The target is a GNAT family N-acetyltransferase from Ruoffia.

Target sequence: MLINLVDKDPDVIKAVADLWLTVNLEVHDFVDPAYWTSHYDDVLSAFHEANMVLYQEDNRLLGFVGMTGDYIAGIFIEKESRHRGIGSQLLTYLKSQHKSLTLSVYSRNSQAIQFYKRHGFQFIEECLDEETQEREWLMTWTTT

Starting nanobody (VHH), numbered sequentially along the chain: EVQLVESGGGLVQAGGSLRLSCVASGISKHPPRMAWYRQPPGNERDWVATIKGFIITYADSVKGRFTVSRDNAKNTLYLQMNSLEPEDTATYYCWDKRKNIWGQGTLVTVSS

Backbone model:
């Protein structure tokens, strides 16, 4: 079920940060693993201030989306729970709460790009992520 | 459309602290990639720190002394500067890389 995380329980924040790390290490394996691990503590700290929507079953975190305003900082789904429509449910919820959404996605993450295209996101431009030296797509969705 | 306004600069003694603010305004209030730069008197502009989503990266010269944070409710990016040295004297700018928009800058002077 979807949960707007209002109460920033430290155990929940840690579970979210652990999932963030696990998914990035797996899905973005073309980026040096040290990039993700070196940022874990800063990201953990930032999640105390972030707008997050969780997907949970039986008190188990299966996925989440992190937001800064209308910008999707990331959608992260546990590997064993993928292809169950969790990402679509998170996006559908966000679309009900926002007039527009923006995100950046690495161009080498073709599965994520196809997912966003199916959900009505359009390519705006490509830019270089200097810190990882990987190309990213800026994509946007706007309600009609 | 997007405007960036820095504030919080001033005169401080070596070893002191200052907190700079960068307030973003306009229709697009959620810049995903922001940076702090500084320009020492008579020198070129130097990179200080970058924030992208939840990831923050610092220049080696400020790592451990400077901290970036964000207040999404106020649409404000902060730079907390501790253990200031005379070499930190500069005009500090925030930058929206996506839109290539700079603030007007805020002067920080560190006296010995």
């Amino acid at each position: 079920m979807l949960i707007n995380l209002v109460d920033k329980d430290p155990d929940v924040i840690k579970a979210v940060a652990d999932l963030w790390l696990t998914v990035n290490l797996e899905v973005h394996d073309f980026v040096d693993p040290a990039y993700w691990t070196s940022h874990y503590d800063d990201v953990l700290s930032a999640f105390h201030e972030a707008n997050m929507v969780l997907y949970q079953e039986d008190n188990r975190l299966l996925g989440f989306v992190g937001m800064t305003g209308d910008y999707i900082a990331g959608i992260f789904i546990e590997k064993e729970s993928r292809h169950r429509g969790i990402g679509s449910q998170l996006l559908t919820y966000l679309k009900s709460q926002h007039k527009s959404l923006t995100l950046s996605v690495y161009s080498r993450n073709s599965q994520a790009i196809q997912f966003y295209k199916r959900h009505g996101f359009q390519f705006i431009e490509e830019c270089l992520d200097e810190e990882t030296q990987e190309r990213e797509w800026l994509m946007t969705w706007t309600t009609t | 459309e997007v405007q960036l306004v820095e504030s919080g600069g001033g005169l401080v003694q070596a070893g002191g602290s200052l907190r700079l603010s960068c307030v973003a305004s306009g229709i697009s209030k959620h810049p995903p990639r922001m940076a702090w730069y500084r320009q020492p008197p008579g020198n070129e502009r130097d990179w200080v720190a970058t924030i992208k989503g939840f990831i923050i990266t610092y220049a080696d010269s400020v790592k451990g002394r400077f901290t970036v944070s964000r207040d999404n409710a106020k649409n404000t990016l902060y730079l907390q500067m501790n253990s200031l040295e005379p070499e930190d004297t500069a005009t500090y700018y925030c930058w929206d890389k996506r839109k290539n928009i700079w603030g007007q800058g805020t002067l920080v002077t560190v006296s010995s």

All the structures and effects described here come from computation, not from experiment.

The first variant carries p.His30Gln in the binder's CDR1, where histidine rests against target Thr68 and Gly69. It shows unchanged predicted binding, and the starting design stays. Gln30 finds no steady partner, but neighbouring Lys29 gains a salt bridge to target Asp70, which may compensate.

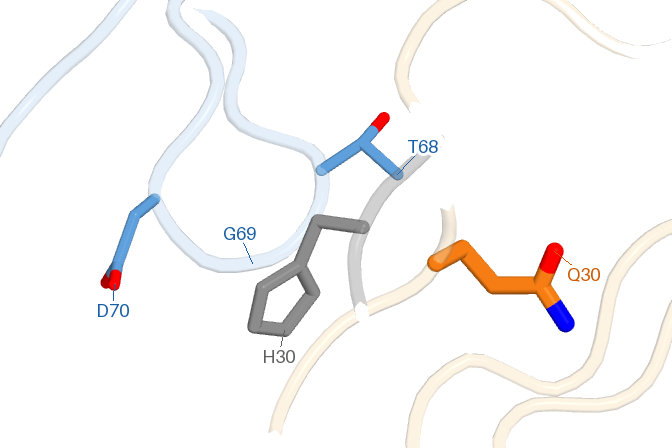
p.His30Gln near target Thr68, Gly69 and Asp70, with the old side chain gray, the new one orange and target residues blue. These views use one predicted model apiece and draw its polar contacts as dashes; some don't hold up in repeat predictions, and the text doesn't count them.

Next come p.Thr57Asn in CDR2 and p.Arg98Tyr in CDR3. Thr57 hydrogen-bonds to target Glu131, and Arg98 lies against target Leu138. Together, the mutations are predicted to make a better binder, which becomes the best design so far. Asn57 hydrogen-bonds to target His39 while still touching Glu131, and Tyr98 keeps Leu138 and adds a hydrogen bond to target Ser104. Either new bond could contribute.

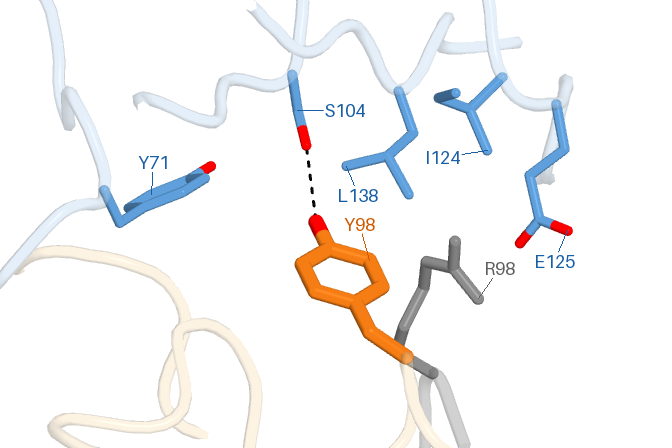
p.Arg98Tyr with target Tyr71, Ser104, Ile124, Glu125 and Leu138.

The mutation p.Ile56Pro replaces a CDR2 residue that only grazes target His39. Modelling suggests unchanged binding, so it is not kept. Proline reaches target Asp42, but this position seems to contribute little.

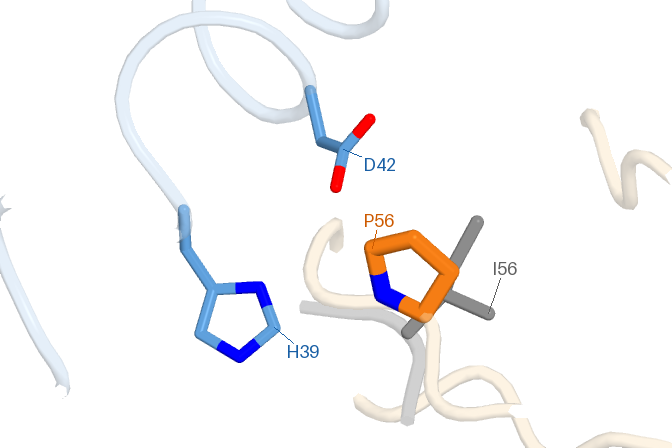
p.Ile56Pro beside target His39 and Asp42.

Now p.His30Asn is paired with p.Asn57Tyr. His30 touches target Gly69, while Asn57 meets target His39 and Glu131. In silico, the pair should lower affinity, and it is dropped. Asn30 makes only faint contact. Tyr57 lies against target Tyr35, His39 and Glu131, trading the His39 hydrogen bond for one to Tyr35. Added contact need not mean improvement, and either mutation could be responsible.

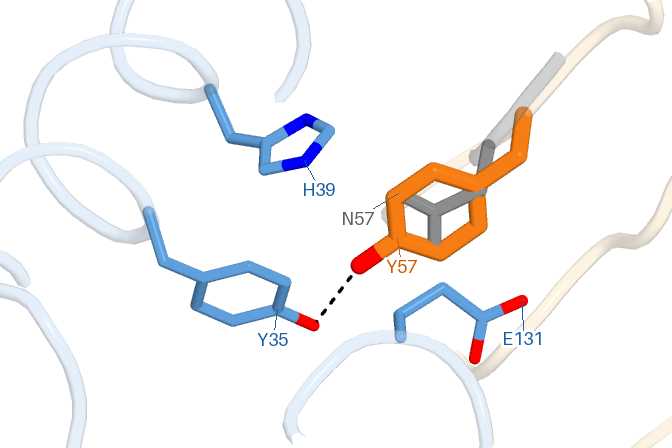
p.Asn57Tyr with target Tyr35, His39 and Glu131.

With p.Phe54Gln, a CDR2 ring is removed from among target Ala46, Phe47, Ala50, Gly66, Met67, Thr68 and Ala73. The variant is predicted to bind far less tightly than the best design so far and is discarded. It cannot be placed reliably on the target. A flexible, polar amide is probably a poor substitute for a ring in this largely hydrophobic patch.

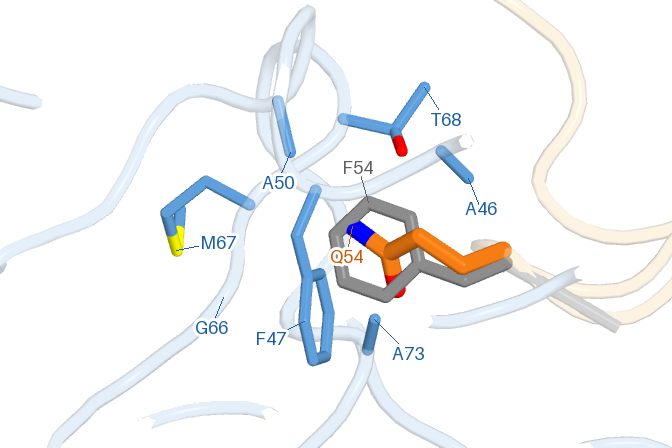
p.Phe54Gln among target Ala46, Phe47, Ala50, Gly66, Met67, Thr68 and Ala73.

Another variant changes the same ring with p.Phe54Pro and adds p.Ile56Met at the edge of target His39. Set against the best design so far, it is a far weaker predicted binder and is rejected. Its binding mode is uncertain. Proline removes the aromatic surface and constrains the backbone, making it the likelier cause, though methionine is not tested alone.

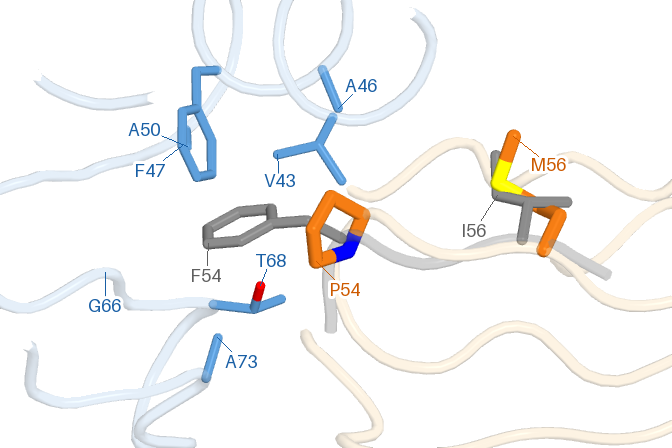
p.Phe54Pro and p.Ile56Met, with target Val43, Ala46, Phe47, Ala50, Gly66, Thr68 and Ala73.

The mutations p.Arg33Lys, p.Ile55Leu, p.Asn57Phe and p.Tyr98Asp arrive together. On the target, CDR1's Arg33 brushes Leu128 and Glu136, CDR2's Ile55 nestles against Trp20, Tyr35 and His39, Asn57 bonds to His39, and Tyr98 bonds to Ser104. The variant shows poorer predicted binding and is set aside. Lys33 gains a salt bridge to Glu136, and Leu55 keeps isoleucine's partners. However, Phe57 and Asp98 lose the hydrogen bonds to His39 and Ser104, which may outweigh the gain.

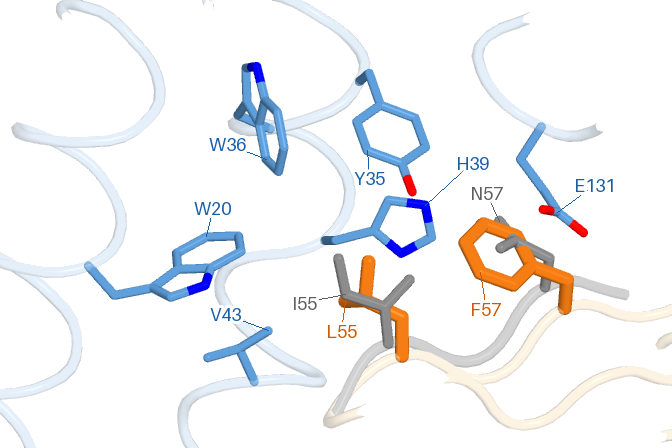
p.Ile55Leu and p.Asn57Phe with target Trp20, Tyr35, Trp36, His39, Val43 and Glu131.

The single mutation p.Ile55Asn puts an amide where isoleucine meets target Trp20, Tyr35 and His39. It is predicted to leave a poorer binder and is not retained. Asn55 hydrogen-bonds to Tyr35 and still touches His39, but loses Trp20. These rings apparently reward hydrophobic contact more than a new polar bond.

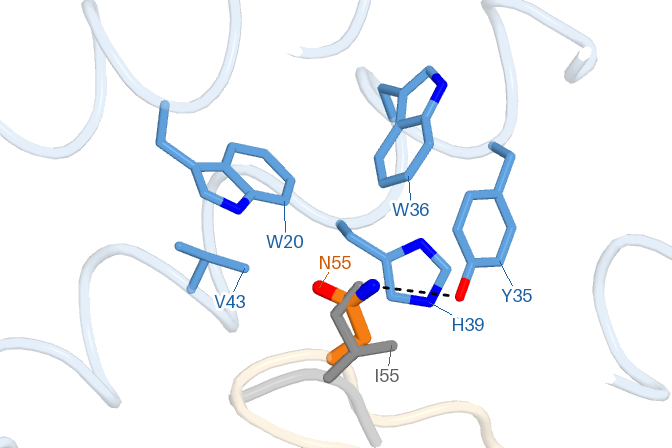
p.Ile55Asn with target Trp20, Tyr35, Trp36, His39 and Val43.

The next variant combines p.Pro32Thr, p.Asn57Leu, p.Lys97Thr and p.Tyr98Phe. Pro32 in CDR1 leans on target Tyr71, Lys97 in CDR3 forms a salt bridge with target Glu130, and Asn57 and Tyr98 bond to target His39 and Ser104. The calculations suggest poorer binding, so none is kept. No dependable arrangement of the complex emerges. The groups that made those polar links are all removed, but the blame cannot be apportioned.

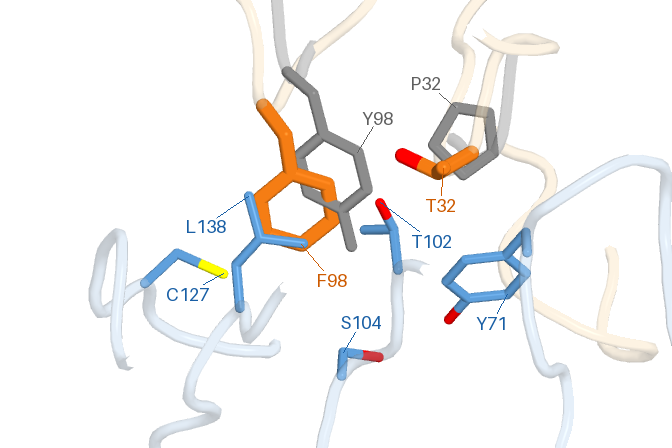
p.Tyr98Phe and p.Pro32Thr with target Tyr71, Thr102, Ser104, Cys127 and Leu138.

Here p.Gly53Gln accompanies p.Tyr98Arg. Gly53 in CDR2 skims target Thr68, Tyr71 and Ala73, and Tyr98 meets target Ser104 and Leu138. In silico, the pair should sharply lower affinity, and it is abandoned. The variant has no trustworthy placement. Arg98 was present at the start, so its return may not explain the whole loss, and polar Gln53 may also fit badly.

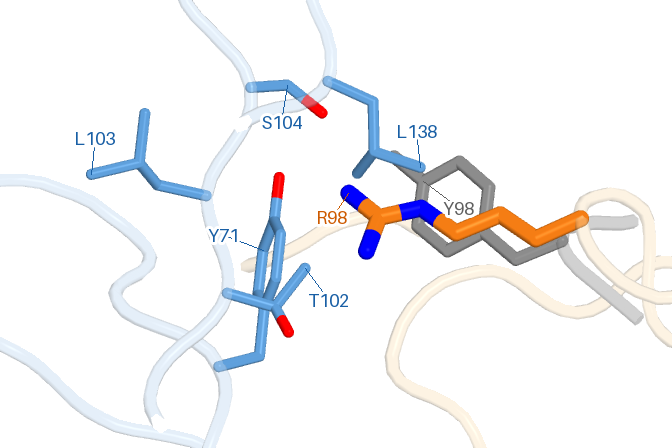
p.Tyr98Arg, with the variant laid onto the earlier design's pose, near target Tyr71, Thr102, Leu103, Ser104 and Leu138.

The same glycine is changed alone in p.Gly53Phe. This variant is expected to bind more tightly and becomes the best design so far. Phe53 settles against target Thr68, Tyr71, Ile72 and Ala73, while binder Phe54 gives up target Gly66 and Ala73. The new ring probably fills space that glycine leaves empty, burying nonpolar surface.

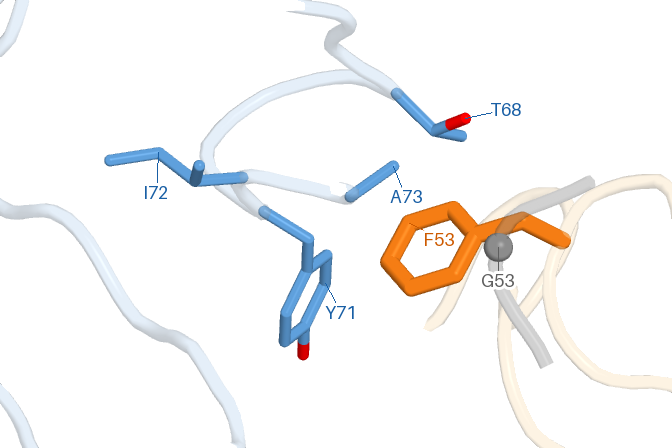
p.Gly53Phe against target Thr68, Tyr71, Ile72 and Ala73.

On this background come p.Pro32Ala and p.Asn57Leu. Pro32 now touches target Thr68 and Tyr71, and Asn57 hydrogen-bonds to target Tyr35 and His39. The variant is a far weaker predicted binder and goes no further. Its position on the target is unresolved. Alanine may loosen CDR1, and leucine cannot supply the side-chain hydrogen bonds, so either could matter.

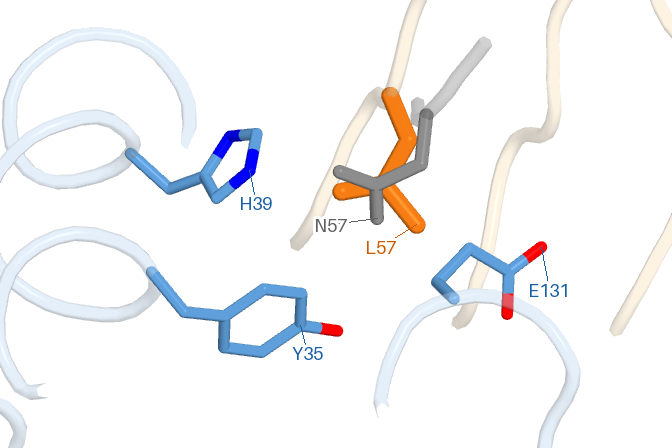
p.Asn57Leu near target Tyr35, His39 and Glu131.

The mutations p.Ile55Leu and p.Tyr98Asp now appear as a pair. Ile55 contacts target Trp20, His39 and Val43, while Tyr98 contacts target Tyr71, Thr102 and Leu138. The variant shows unchanged predicted binding and is not adopted. Leu55 retains only His39, Asp98 retains only Tyr71, and the binder's salt bridges rearrange. The contacts do not explain why these losses cost so little.

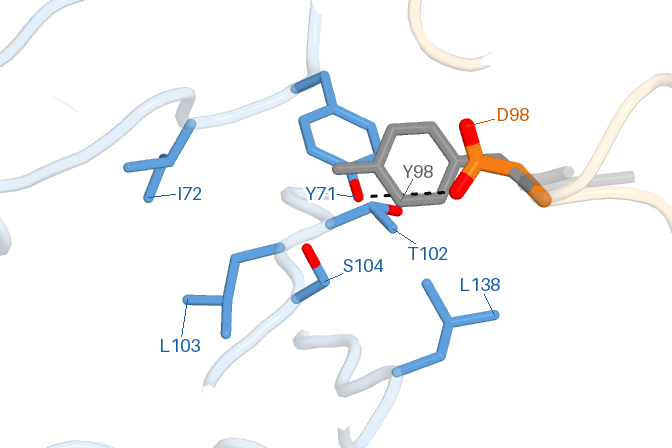
p.Tyr98Asp with target Tyr71, Ile72, Thr102, Leu103, Ser104 and Leu138.

Then p.Phe53Gly and p.Tyr98Ser replace the rings lying on the target's Thr68–Ala73 stretch and on its Tyr71, Thr102 and Leu138. They are predicted to make a poorer binder and are dropped. The binder shifts, with Gly53 hardly reaching its stretch and Ser98 only brushing target Glu125 and Leu138. Undoing the earlier gain at position 53 plausibly accounts for much of this.

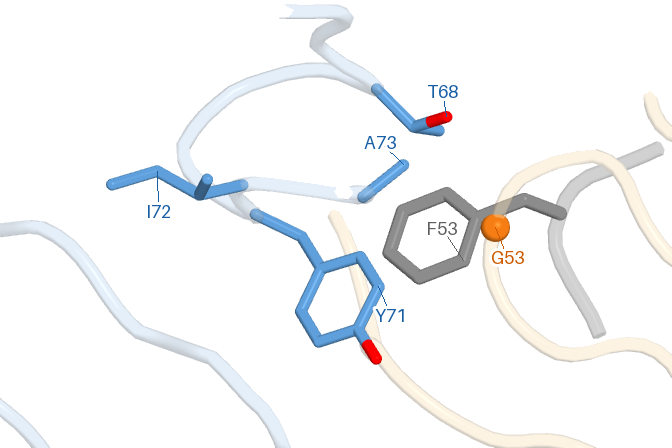
p.Phe53Gly beside target Thr68, Tyr71, Ile72 and Ala73.

In another variant, p.Phe54Tyr joins p.Ile56Leu. Phe54 sits on target Ala46 and Ala50, and Ile56 grazes target His39. Modelling suggests better binding, making this the best design so far. Tyr54 preserves the aromatic ring and also reaches target Phe47, whereas Leu56 remains peripheral. That points toward tyrosine as the cause, though the two are not separated.

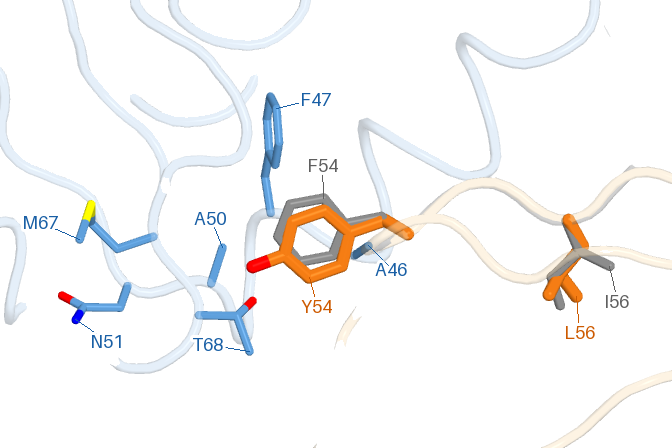
p.Phe54Tyr and p.Ile56Leu, with target Ala46, Phe47, Ala50, Asn51, Met67 and Thr68.

CDR1 next receives p.Lys29Met and p.Arg33Tyr. Lys29 has no steady partner, while Arg33 now hydrogen-bonds to target Ser104 and forms salt bridges with target Asp129 and Glu136. In silico, the pair should lower affinity, and it is not kept. Met29 touches target Gly69, and Tyr33 hydrogen-bonds to Asp129. Losing positive charge near the acidic residues may be costly in this setting, although binder Lys97 picks up Glu136.

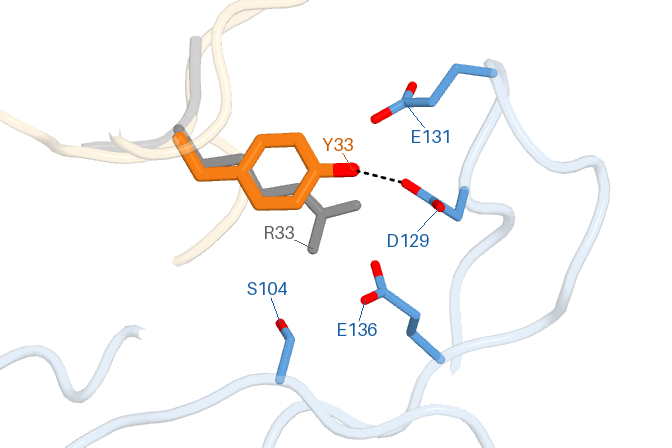
p.Arg33Tyr with target Ser104, Asp129, Glu131 and Glu136.

A further variant combines p.Pro31Leu, p.Arg33Tyr, p.Asn57Ser and p.Lys97His. Pro31 has no regular target contact, and Arg33 holds the partners just described. Asn57 bonds to target Tyr35 and His39, and Lys97 meets target Cys127 and the Leu128 backbone. The variant is predicted to bind more tightly, and all its mutations are kept. Leu31 stays out of contact, Tyr33 hydrogen-bonds to target Glu136, and Ser57 to target Glu131. His97 keeps Cys127 and bonds to target Ser104, which binder Tyr98 releases. Since Tyr33 also appears in the preceding variant, its value probably depends on the accompanying changes.

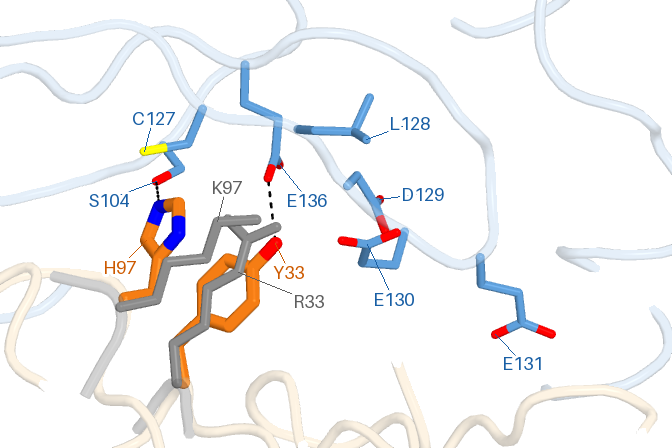
p.Lys97His and p.Arg33Tyr with target Ser104, Cys127, Leu128, Asp129, Glu130, Glu131 and Glu136.

This is the best design overall, with a confidently modelled interface and far better predicted binding than the start. It carries p.Pro31Leu, p.Arg33Tyr, p.Gly53Phe, p.Phe54Tyr, p.Ile56Leu, p.Thr57Ser, p.Lys97His and p.Arg98Tyr.

Final sequence: EVQLVESGGGLVQAGGSLRLSCVASGISKHLPYMAWYRQPPGNERDWVATIKFYILSYADSVKGRFTVSRDNAKNTLYLQMNSLEPEDTATYYCWDHYKNIWGQGTLVTVSS

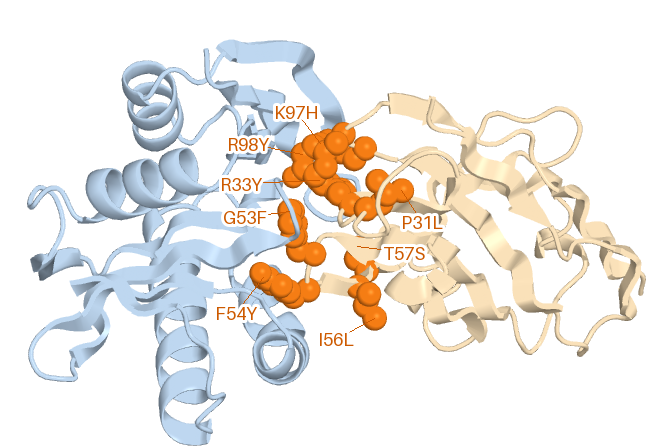
The whole final complex, with the target pale blue, the binder pale orange and side chains that differ from the start as orange spheres.

For this target, the predictions favor a hydrophobic CDR2 core. Binder position 53 suits phenylalanine against target Thr68, Tyr71, Ile72 and Ala73. Position 54 needs an aromatic ring at target Ala46, Phe47 and Ala50, and position 55 an aliphatic side chain near target Tyr35 and His39.

Around that core, the favored designs keep Pro32 against target Tyr71, Lys52 paired with target Asp129 and Glu136, and a small polar residue at 57. Binder Tyr33 and His97 supply hydrogen bonds to target Glu136 and Ser104, and Tyr98 covers target Leu138, though none is tested alone and position 98 can tolerate aspartate. Positions 30 and 56 appear permissive.

The predictions argue most directly against polar amides at 54 and 55. Proline at 54, glutamine at 53, replacements for Pro32 and bulky or hydrophobic residues at 57 also look best avoided, although that evidence comes only from combined mutations.